Interviewer: A tryptophan stands on a helix of our target, the S4 domain-containing protein YaaA from Bacilli. The binder is a 92-residue minibinder.

The target sequence is: MKNIVNIDAEFITLGQLLKHVNLISSGGMAKWFLSEYVVYVDNEKEDRRGRKLFPSTMIDIPGEGTFFIQSTKSDKEEAEQDNSESEA

The starting binder is: SMSFKEVLEEILKEVEEIKKNPKEKNMKKHLEKIKELLEKKMSESEESSEDFRKAKSLGKYAKILLKLDEKTIAEGIDEFEKDVKKALKEEQ

Co-folded model of the target and the binder:
């Protein structure tokens, strides 16, 4: 299963992702979750809840799904740039 | 079978028992009951349902707490309780 995760900030942490997708009930659970469950960030095992996840990062959690980070801010910035150029 | 709301209410009763006697043996006894309640709710729920997802998450939490030492369980139970209360509020 592949899931899109849209973020307003420049990044979210792995702990924030786990909470956002309802795999953990709170940030406090993240450390213990990562000690018991395998998580891959761009195909590398990751066990740090503070790992920064930028747009285009892929997170694979076996048995739970695959998550892809997208930025809503990046889309807005690109659209504003394009509009400025077309005015010329 | 019990509704998810009723399961959460029962879990809070077990958490109260843990707080009354925060010794490892007592805490693990009640955490085992909590784990069993959540696992049963999972088996009774559709895998695509919110009840299943929430029960699975809280069940994972209980399983993890069972593996910790006495001092760490006492700290974790406060956070677990907050998560249970949040889920209960969502059931209204």
């Amino acid at each position: 299963m592949k899931n899109i995760v849209n973020i307003d900030a420049e990044f979210i942490t792995l702990g924030q992702l786990l909470k956002h997708v309802n795999l953990i009930s709170s940030g406090g659970m993240a450390k213990w979750f990562l000690s018991e469950y395998v998580v891959y960030v761009d195909n590398e095992k990751e066990d740090r809840r503070g790992r920064k996840l930028f747009p285009s990062t892929m997170i694979d959690i076996p048995g739970e799904g695959t998550f892809f980070i997208q930025s809503t801010k990046s889309d807005k910035e690109e659209a504003e740039q394009d509009n400025s150029e077309s005015e010329a | 079978s019990m509704s998810f709301k009723e399961v959460l209410e029962e879990i809070l009763k077990e958490v109260e028992e843990i707080k009354k006697n925060p010794k490892e043996k007592n805490m693990k006894k009640h955490l085992e009951k909590i784990k069993e309640l959540l696992e049963k709710k999972m088996s009774e729920s559709e895998e695509s349902s919110e009840d299943f997802r929430k029960a699975k998450s809280l069940g994972k939490y209980a399983k993890i707490l069972l593996k910790l030492d006495e001092k760490t369980i006492a700290e974790g139970i406060d956070e677990f309780e907050k998560d249970v209360k949040k889920a209960l509020k969502e059931e209204q």

How should we read each trial?

Designer: All structures and binding effects here come from computation, not measurement. Each trial makes one or more replacements in the baseline, the best binder so far, and is compared with it.

Interviewer: What happens to binding when the binder carries D83Y?

Designer: It probably deteriorates, so the start remains the baseline. This puts an aromatic ring in place of a small acid on binder helix 4. Neither version has a reliable placement on the target, so contacts cannot explain the difference.

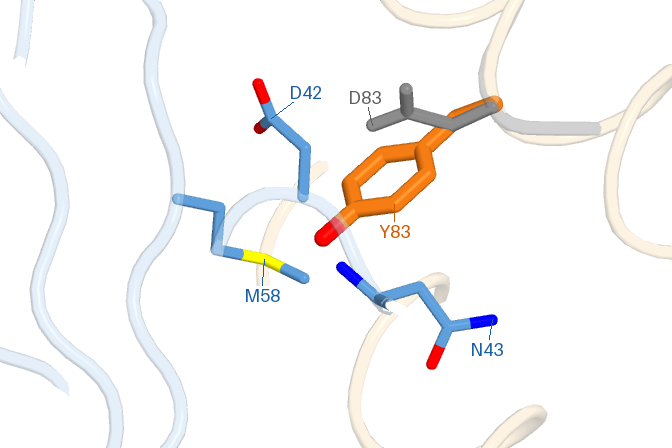
D83Y near target D42, N43 and M58, with the old binder laid onto the new pose, the old side chain gray, the new one orange and target residues blue. Only one of the repeated predictions is pictured each time, with dashes for its possible hydrogen bonds; only those that persist from model to model count as bonds in the text.

Interviewer: Does Y61F make it a weaker binder?

Designer: No, a far stronger one in the prediction, and it becomes the baseline. The binder now takes a definite position, with F61 on helix 3 resting against target M29 and the tryptophan, W32. Only a hydroxyl is removed, which suggests that this nonpolar patch accepts the ring but not its polar tip.

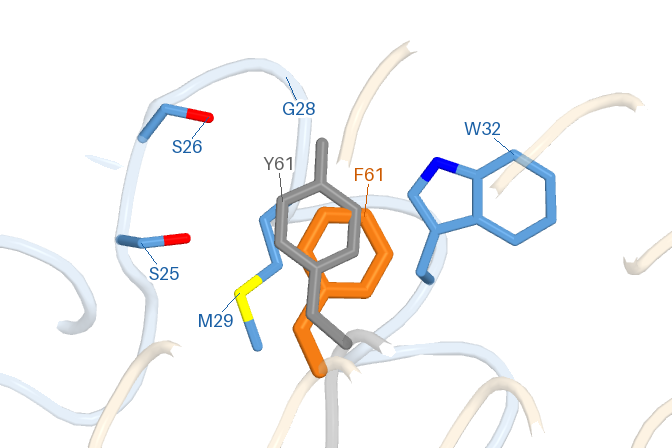
Y61F with target S25, S26, G28, M29 and W32.

Interviewer: How does I64R affect the favourability of binding?

Designer: It is predicted to fall steeply. Binder I64, on helix 3, lies against target W32, F33, E36 and Y37, and with arginine no dependable arrangement emerges. A long, charged side chain probably suits this largely aromatic surface poorly, despite the nearby acid.

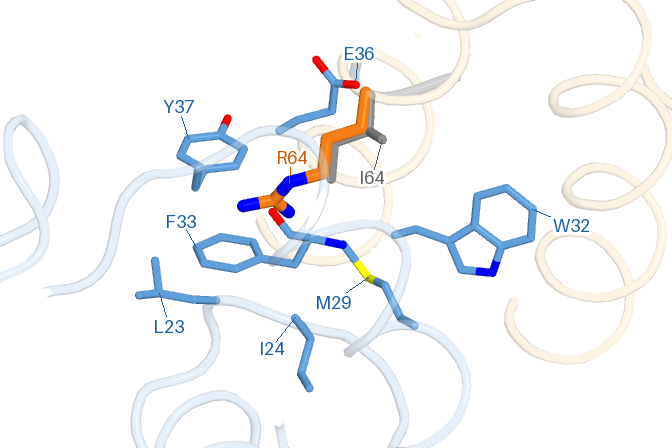
I64R laid onto the earlier design's pose, with target W32, F33, E36 and Y37.

Interviewer: Does L58G+L68K improve recognition of the target?

Designer: No, predicted recognition worsens greatly. Binder L58 on helix 3 touches target S25, and binder L68 in a loop touches target W32; after the change, the placement is uncertain. Lost nonpolar contact or a helix loosened by glycine could be responsible, but the two replacements are not separated.

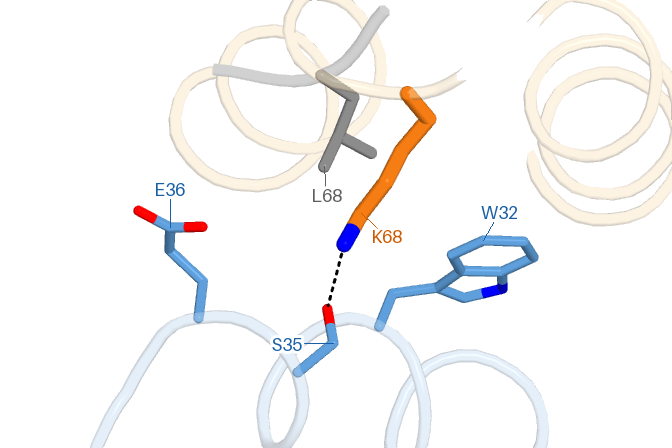
L68K with target W32, S35 and E36.

Interviewer: What does K60I+D83L do to affinity?

Designer: It lowers the predicted affinity. On helix 3, binder K60 touches target L23 and forms a salt bridge with target E64, whereas I60 meets target M29, F33 and Y37. Binder D83 hydrogen-bonds to target S25 and S26, which L83 only grazes, and binder S57 also loses S25. The lost hydrogen bonds may outweigh the new packing, though this pair alone cannot settle that.

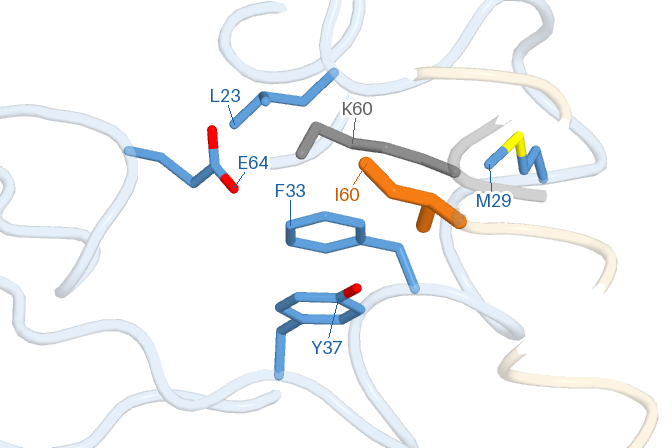
K60I with target L23, M29, F33, Y37 and E64.

Interviewer: Would you expect R53D+E79Q to loosen the binder's hold?

Designer: No, I would expect it to tighten, and both replacements join the baseline. On helix 3, R53 leans on target N22, while D53 only brushes it. On helix 4, Q79 keeps the glutamate's hydrogen bond to target S26 and its contact with G28, and adds W32. A neutral amide may sit more comfortably beside that ring, but either replacement could supply the gain.

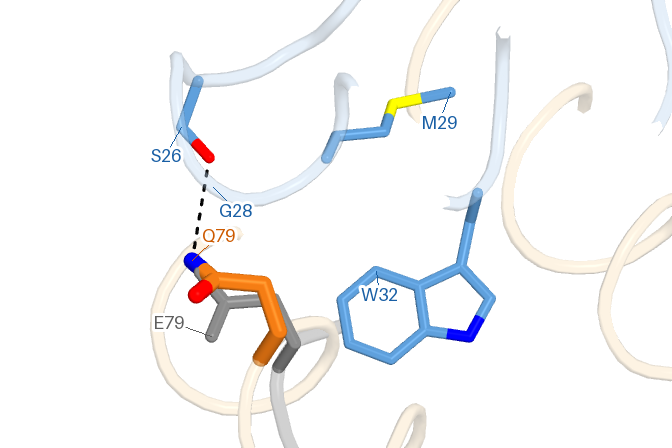
E79Q with target S26, G28, M29 and W32.

Interviewer: What happens to binding with D83P?

Designer: It probably deteriorates badly. The aspartate hydrogen-bonds to target S25 and S26, while the proline variant finds no settled position. Proline cannot make those side-chain bonds and lacks a backbone amide hydrogen, so it may also distort helix 4.

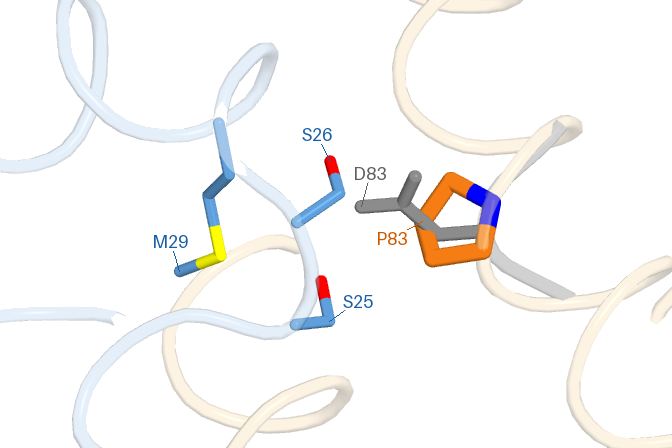
D83P laid onto the earlier design's pose, with target S25, S26 and M29.

Interviewer: Does Q79Y weaken binding?

Designer: Yes, predicted binding is much weaker. Glutamine fits against target S26, G28 and W32, but with tyrosine the binder cannot be placed reliably. The rigid ring is plausibly too bulky for a spot so close to the target's backbone.

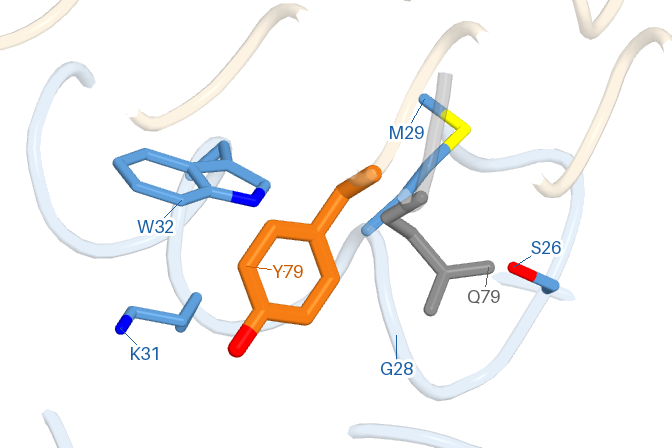
Q79Y with target S26, G28, M29, K31 and W32.

Interviewer: How is the favourability of binding affected by F61L?

Designer: It goes down sharply in the prediction. F61 lies against target M29 and W32, and with leucine the docking becomes uncertain. Being hydrophobic is apparently not enough here; the broad, flat ring seems to matter.

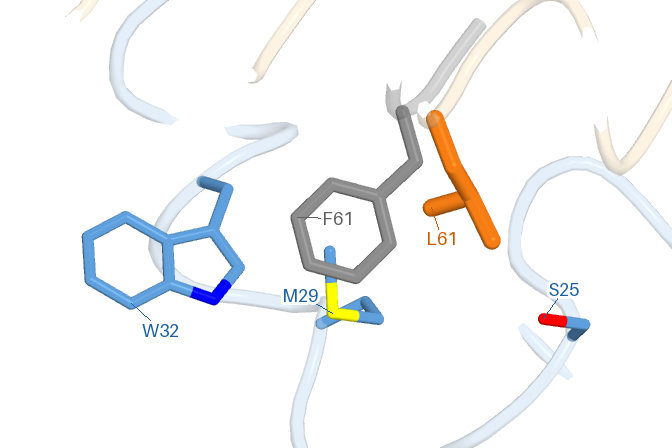
F61L with target S25, M29 and W32.

Interviewer: Does E75A+Q79Y confer better recognition?

Designer: No, modelled recognition is far poorer, with no clear binding arrangement. Binder E75, on helix 4, only skims target K31 and W32, while Q79 supplies the hydrogen bond to target S26. Tyrosine alone already causes a large setback, and trimming its neighbour to alanine does not rescue it.

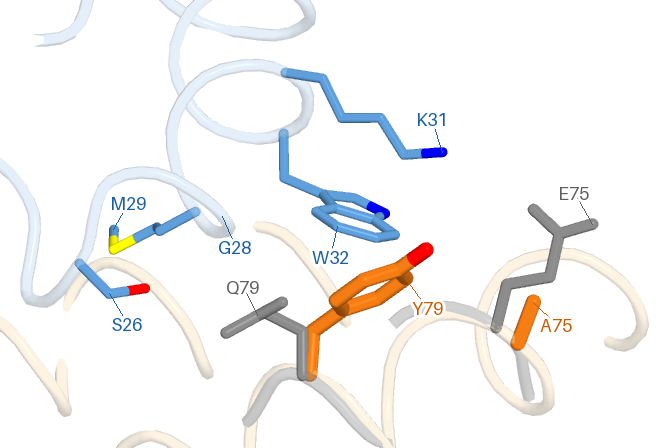
E75A+Q79Y laid onto the earlier design's pose, with target S26, G28, K31 and W32.

Interviewer: What does K60M do to affinity?

Designer: It raises the computed affinity, and M60 enters the baseline. The salt bridge to target E64 goes, and methionine settles among target L23, M29, F33 and Y37. Binder S57 also gains target N22, and binder L68 gains target E36. Filling this hydrophobic patch appears to be worth more than the charge pair.

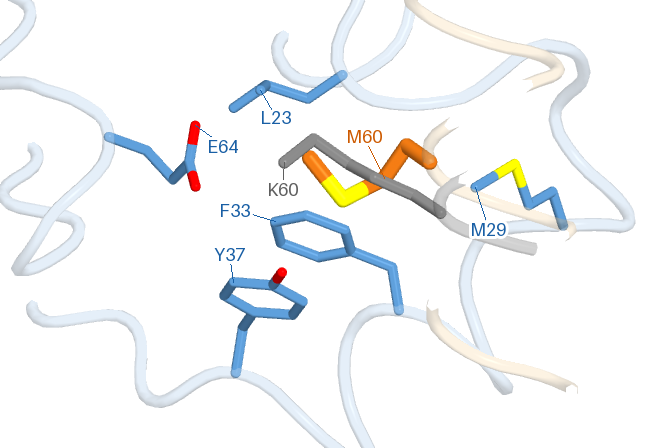
K60M with target L23, M29, F33, Y37 and E64.

Interviewer: Would you expect F61V to loosen the hold?

Designer: Yes, I would expect it to loosen greatly. Valine keeps target M29 and picks up I24, but no longer reaches W32. Binder M60 also loses target M29 and F33, and a few new contacts elsewhere do not compensate. The shorter side chain seems to unsettle the surrounding packing as well as its own.

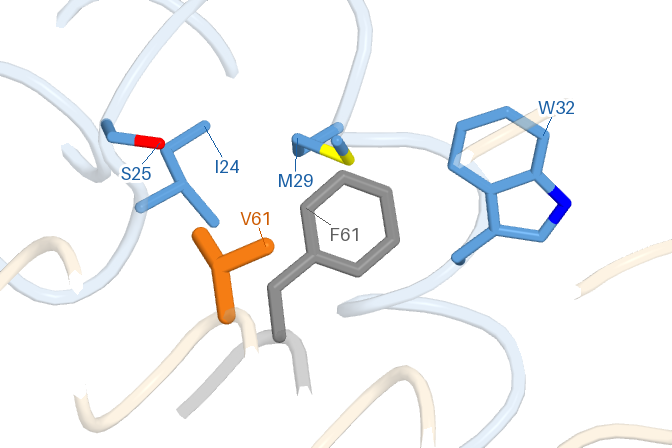
F61V with target I24, S25, M29 and W32.

Interviewer: What happens when the binder carries L58A?

Designer: Binding probably deteriorates. Leucine touches target S25, while alanine makes no lasting contact. Binder D83 also loses its packing against that serine, although binder K67 and L68 gain target E36 and W32 respectively. Leucine's bulk may help seat the target's serine loop.

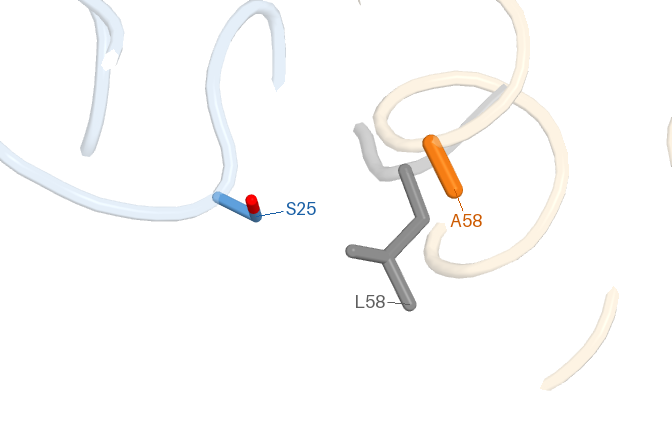
L58A with target S25.

Interviewer: Does I64V+D83E make this a weaker binder?

Designer: Yes, far weaker by prediction. V64 keeps target W32, F33 and Y37 but loses E36. E83 still hydrogen-bonds to target S25 and S26 but no longer nestles against S25. Binder L58, M60 and Q79 lose target S25, M29 and G28 respectively. Both replacements conserve chemistry while changing length, which suggests a tight fit without showing which matters more.

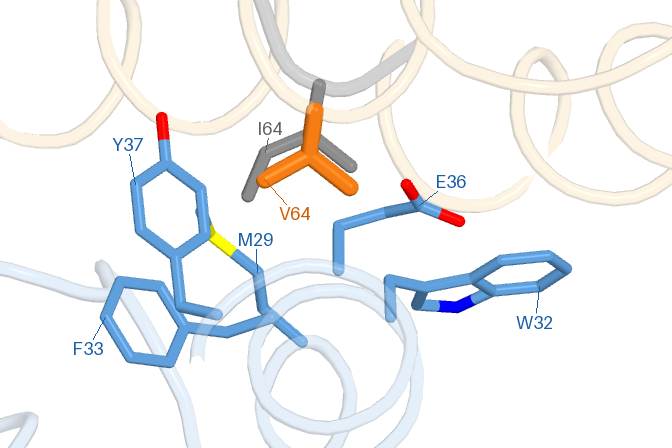
I64V with target M29, W32, F33, E36 and Y37.

Interviewer: How does S57L affect the favourability of binding?

Designer: It is computed to drop a long way. Binder S57, on helix 3, sits against target N22, I24 and S25. Leucine keeps these and adds L23, but binder D53, L58 and M60 lose target N22, S25 and Y37 respectively. The larger side chain may act as a wedge, holding its neighbours away.

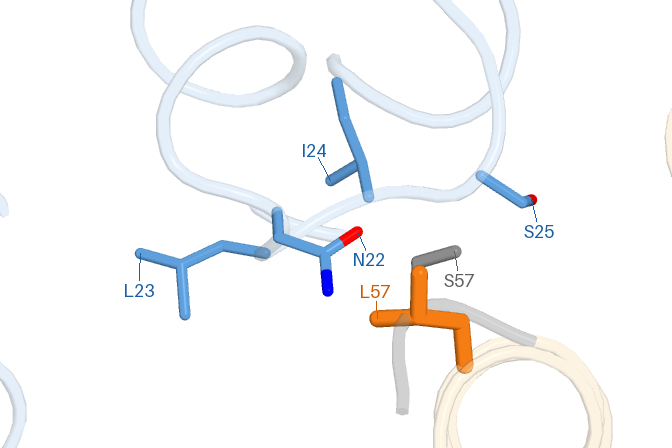
S57L with target N22, L23, I24 and S25.

Interviewer: Does K56Q+D83E improve recognition?

Designer: No, predicted recognition is much worse. Binder position 56, on helix 3, hardly reaches target V21 and N22 with either residue. E83 again keeps the serine hydrogen bonds but loses the packing on target S25. Binder S57, L58 and Q79 lose contacts, while binder L68 and T72 gain target W32. Both pairs containing D83E fare badly, which points to its extra length, though it is never tested alone.

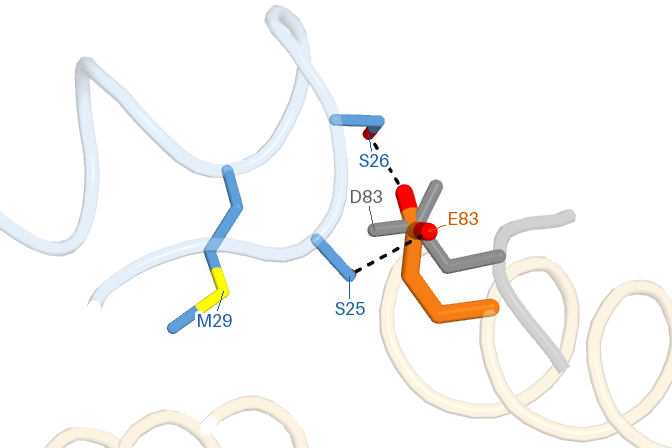
D83E with target S25, S26 and M29.

Interviewer: What does M60I+T72K do to affinity?

Designer: It raises the predicted affinity, and both replacements are kept. I60 meets the same target residues as methionine: L23, M29, F33 and Y37. Binder position 72, on helix 4, only grazes target W32 before and after, and binder S57 loses target N22. These contacts do not explain the gain or assign it to either replacement. Isoleucine is evidently acceptable here, so D83L is the likelier cause of the setback with K60I+D83L.

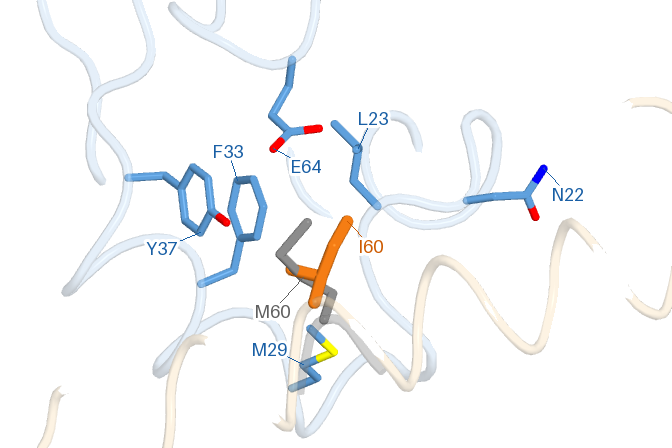
M60I with target L23, M29, F33 and Y37.

Interviewer: Which design is best overall?

Designer: That one, which is predicted to bind far better than the start. Relative to the start, it carries R53D+K60I+Y61F+T72K+E79Q.

Its sequence is: SMSFKEVLEEILKEVEEIKKNPKEKNMKKHLEKIKELLEKKMSESEESSEDFDKAKSLGIFAKILLKLDEKKIAEGIDQFEKDVKKALKEEQ

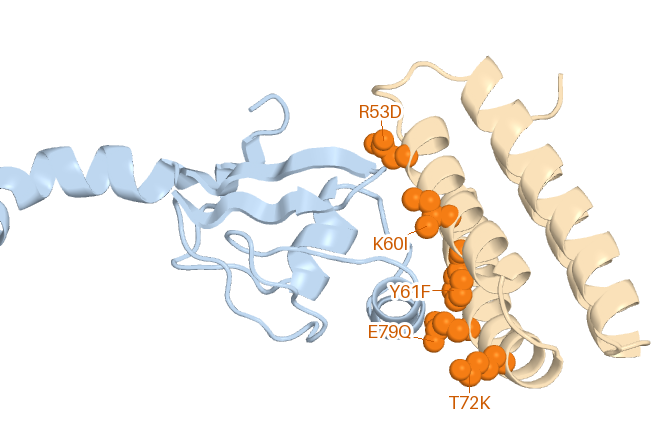
The whole final complex, with the target pale blue, the binder pale orange and side chains that differ from the start as orange spheres.

Interviewer: What does this target want from a binder?

Designer: The predictions favour a hydrophobic face on binder helix 3. Position 61 wants phenylalanine against target M29 and W32, ahead of tyrosine, leucine or valine. Position 60 suits isoleucine or methionine among target L23, M29, F33 and Y37, and position 64 suits isoleucine across target W32, F33, E36 and Y37.

Along the target loop from N22 to S26, they favour a close, mostly polar fit. That means a small serine at binder position 57, leucine at 58, glutamine at 79 bonding to target S26, and aspartate at 83 bonding to target S25 and S26. In the final model, binder D53 also hydrogen-bonds to target N22.

They disfavour arginine at binder position 64, extra bulk at 57 or 79, and a shortened side chain at 58. Every variant that gives up D83 also fares worse, even when glutamate preserves its charge and hydrogen bonds.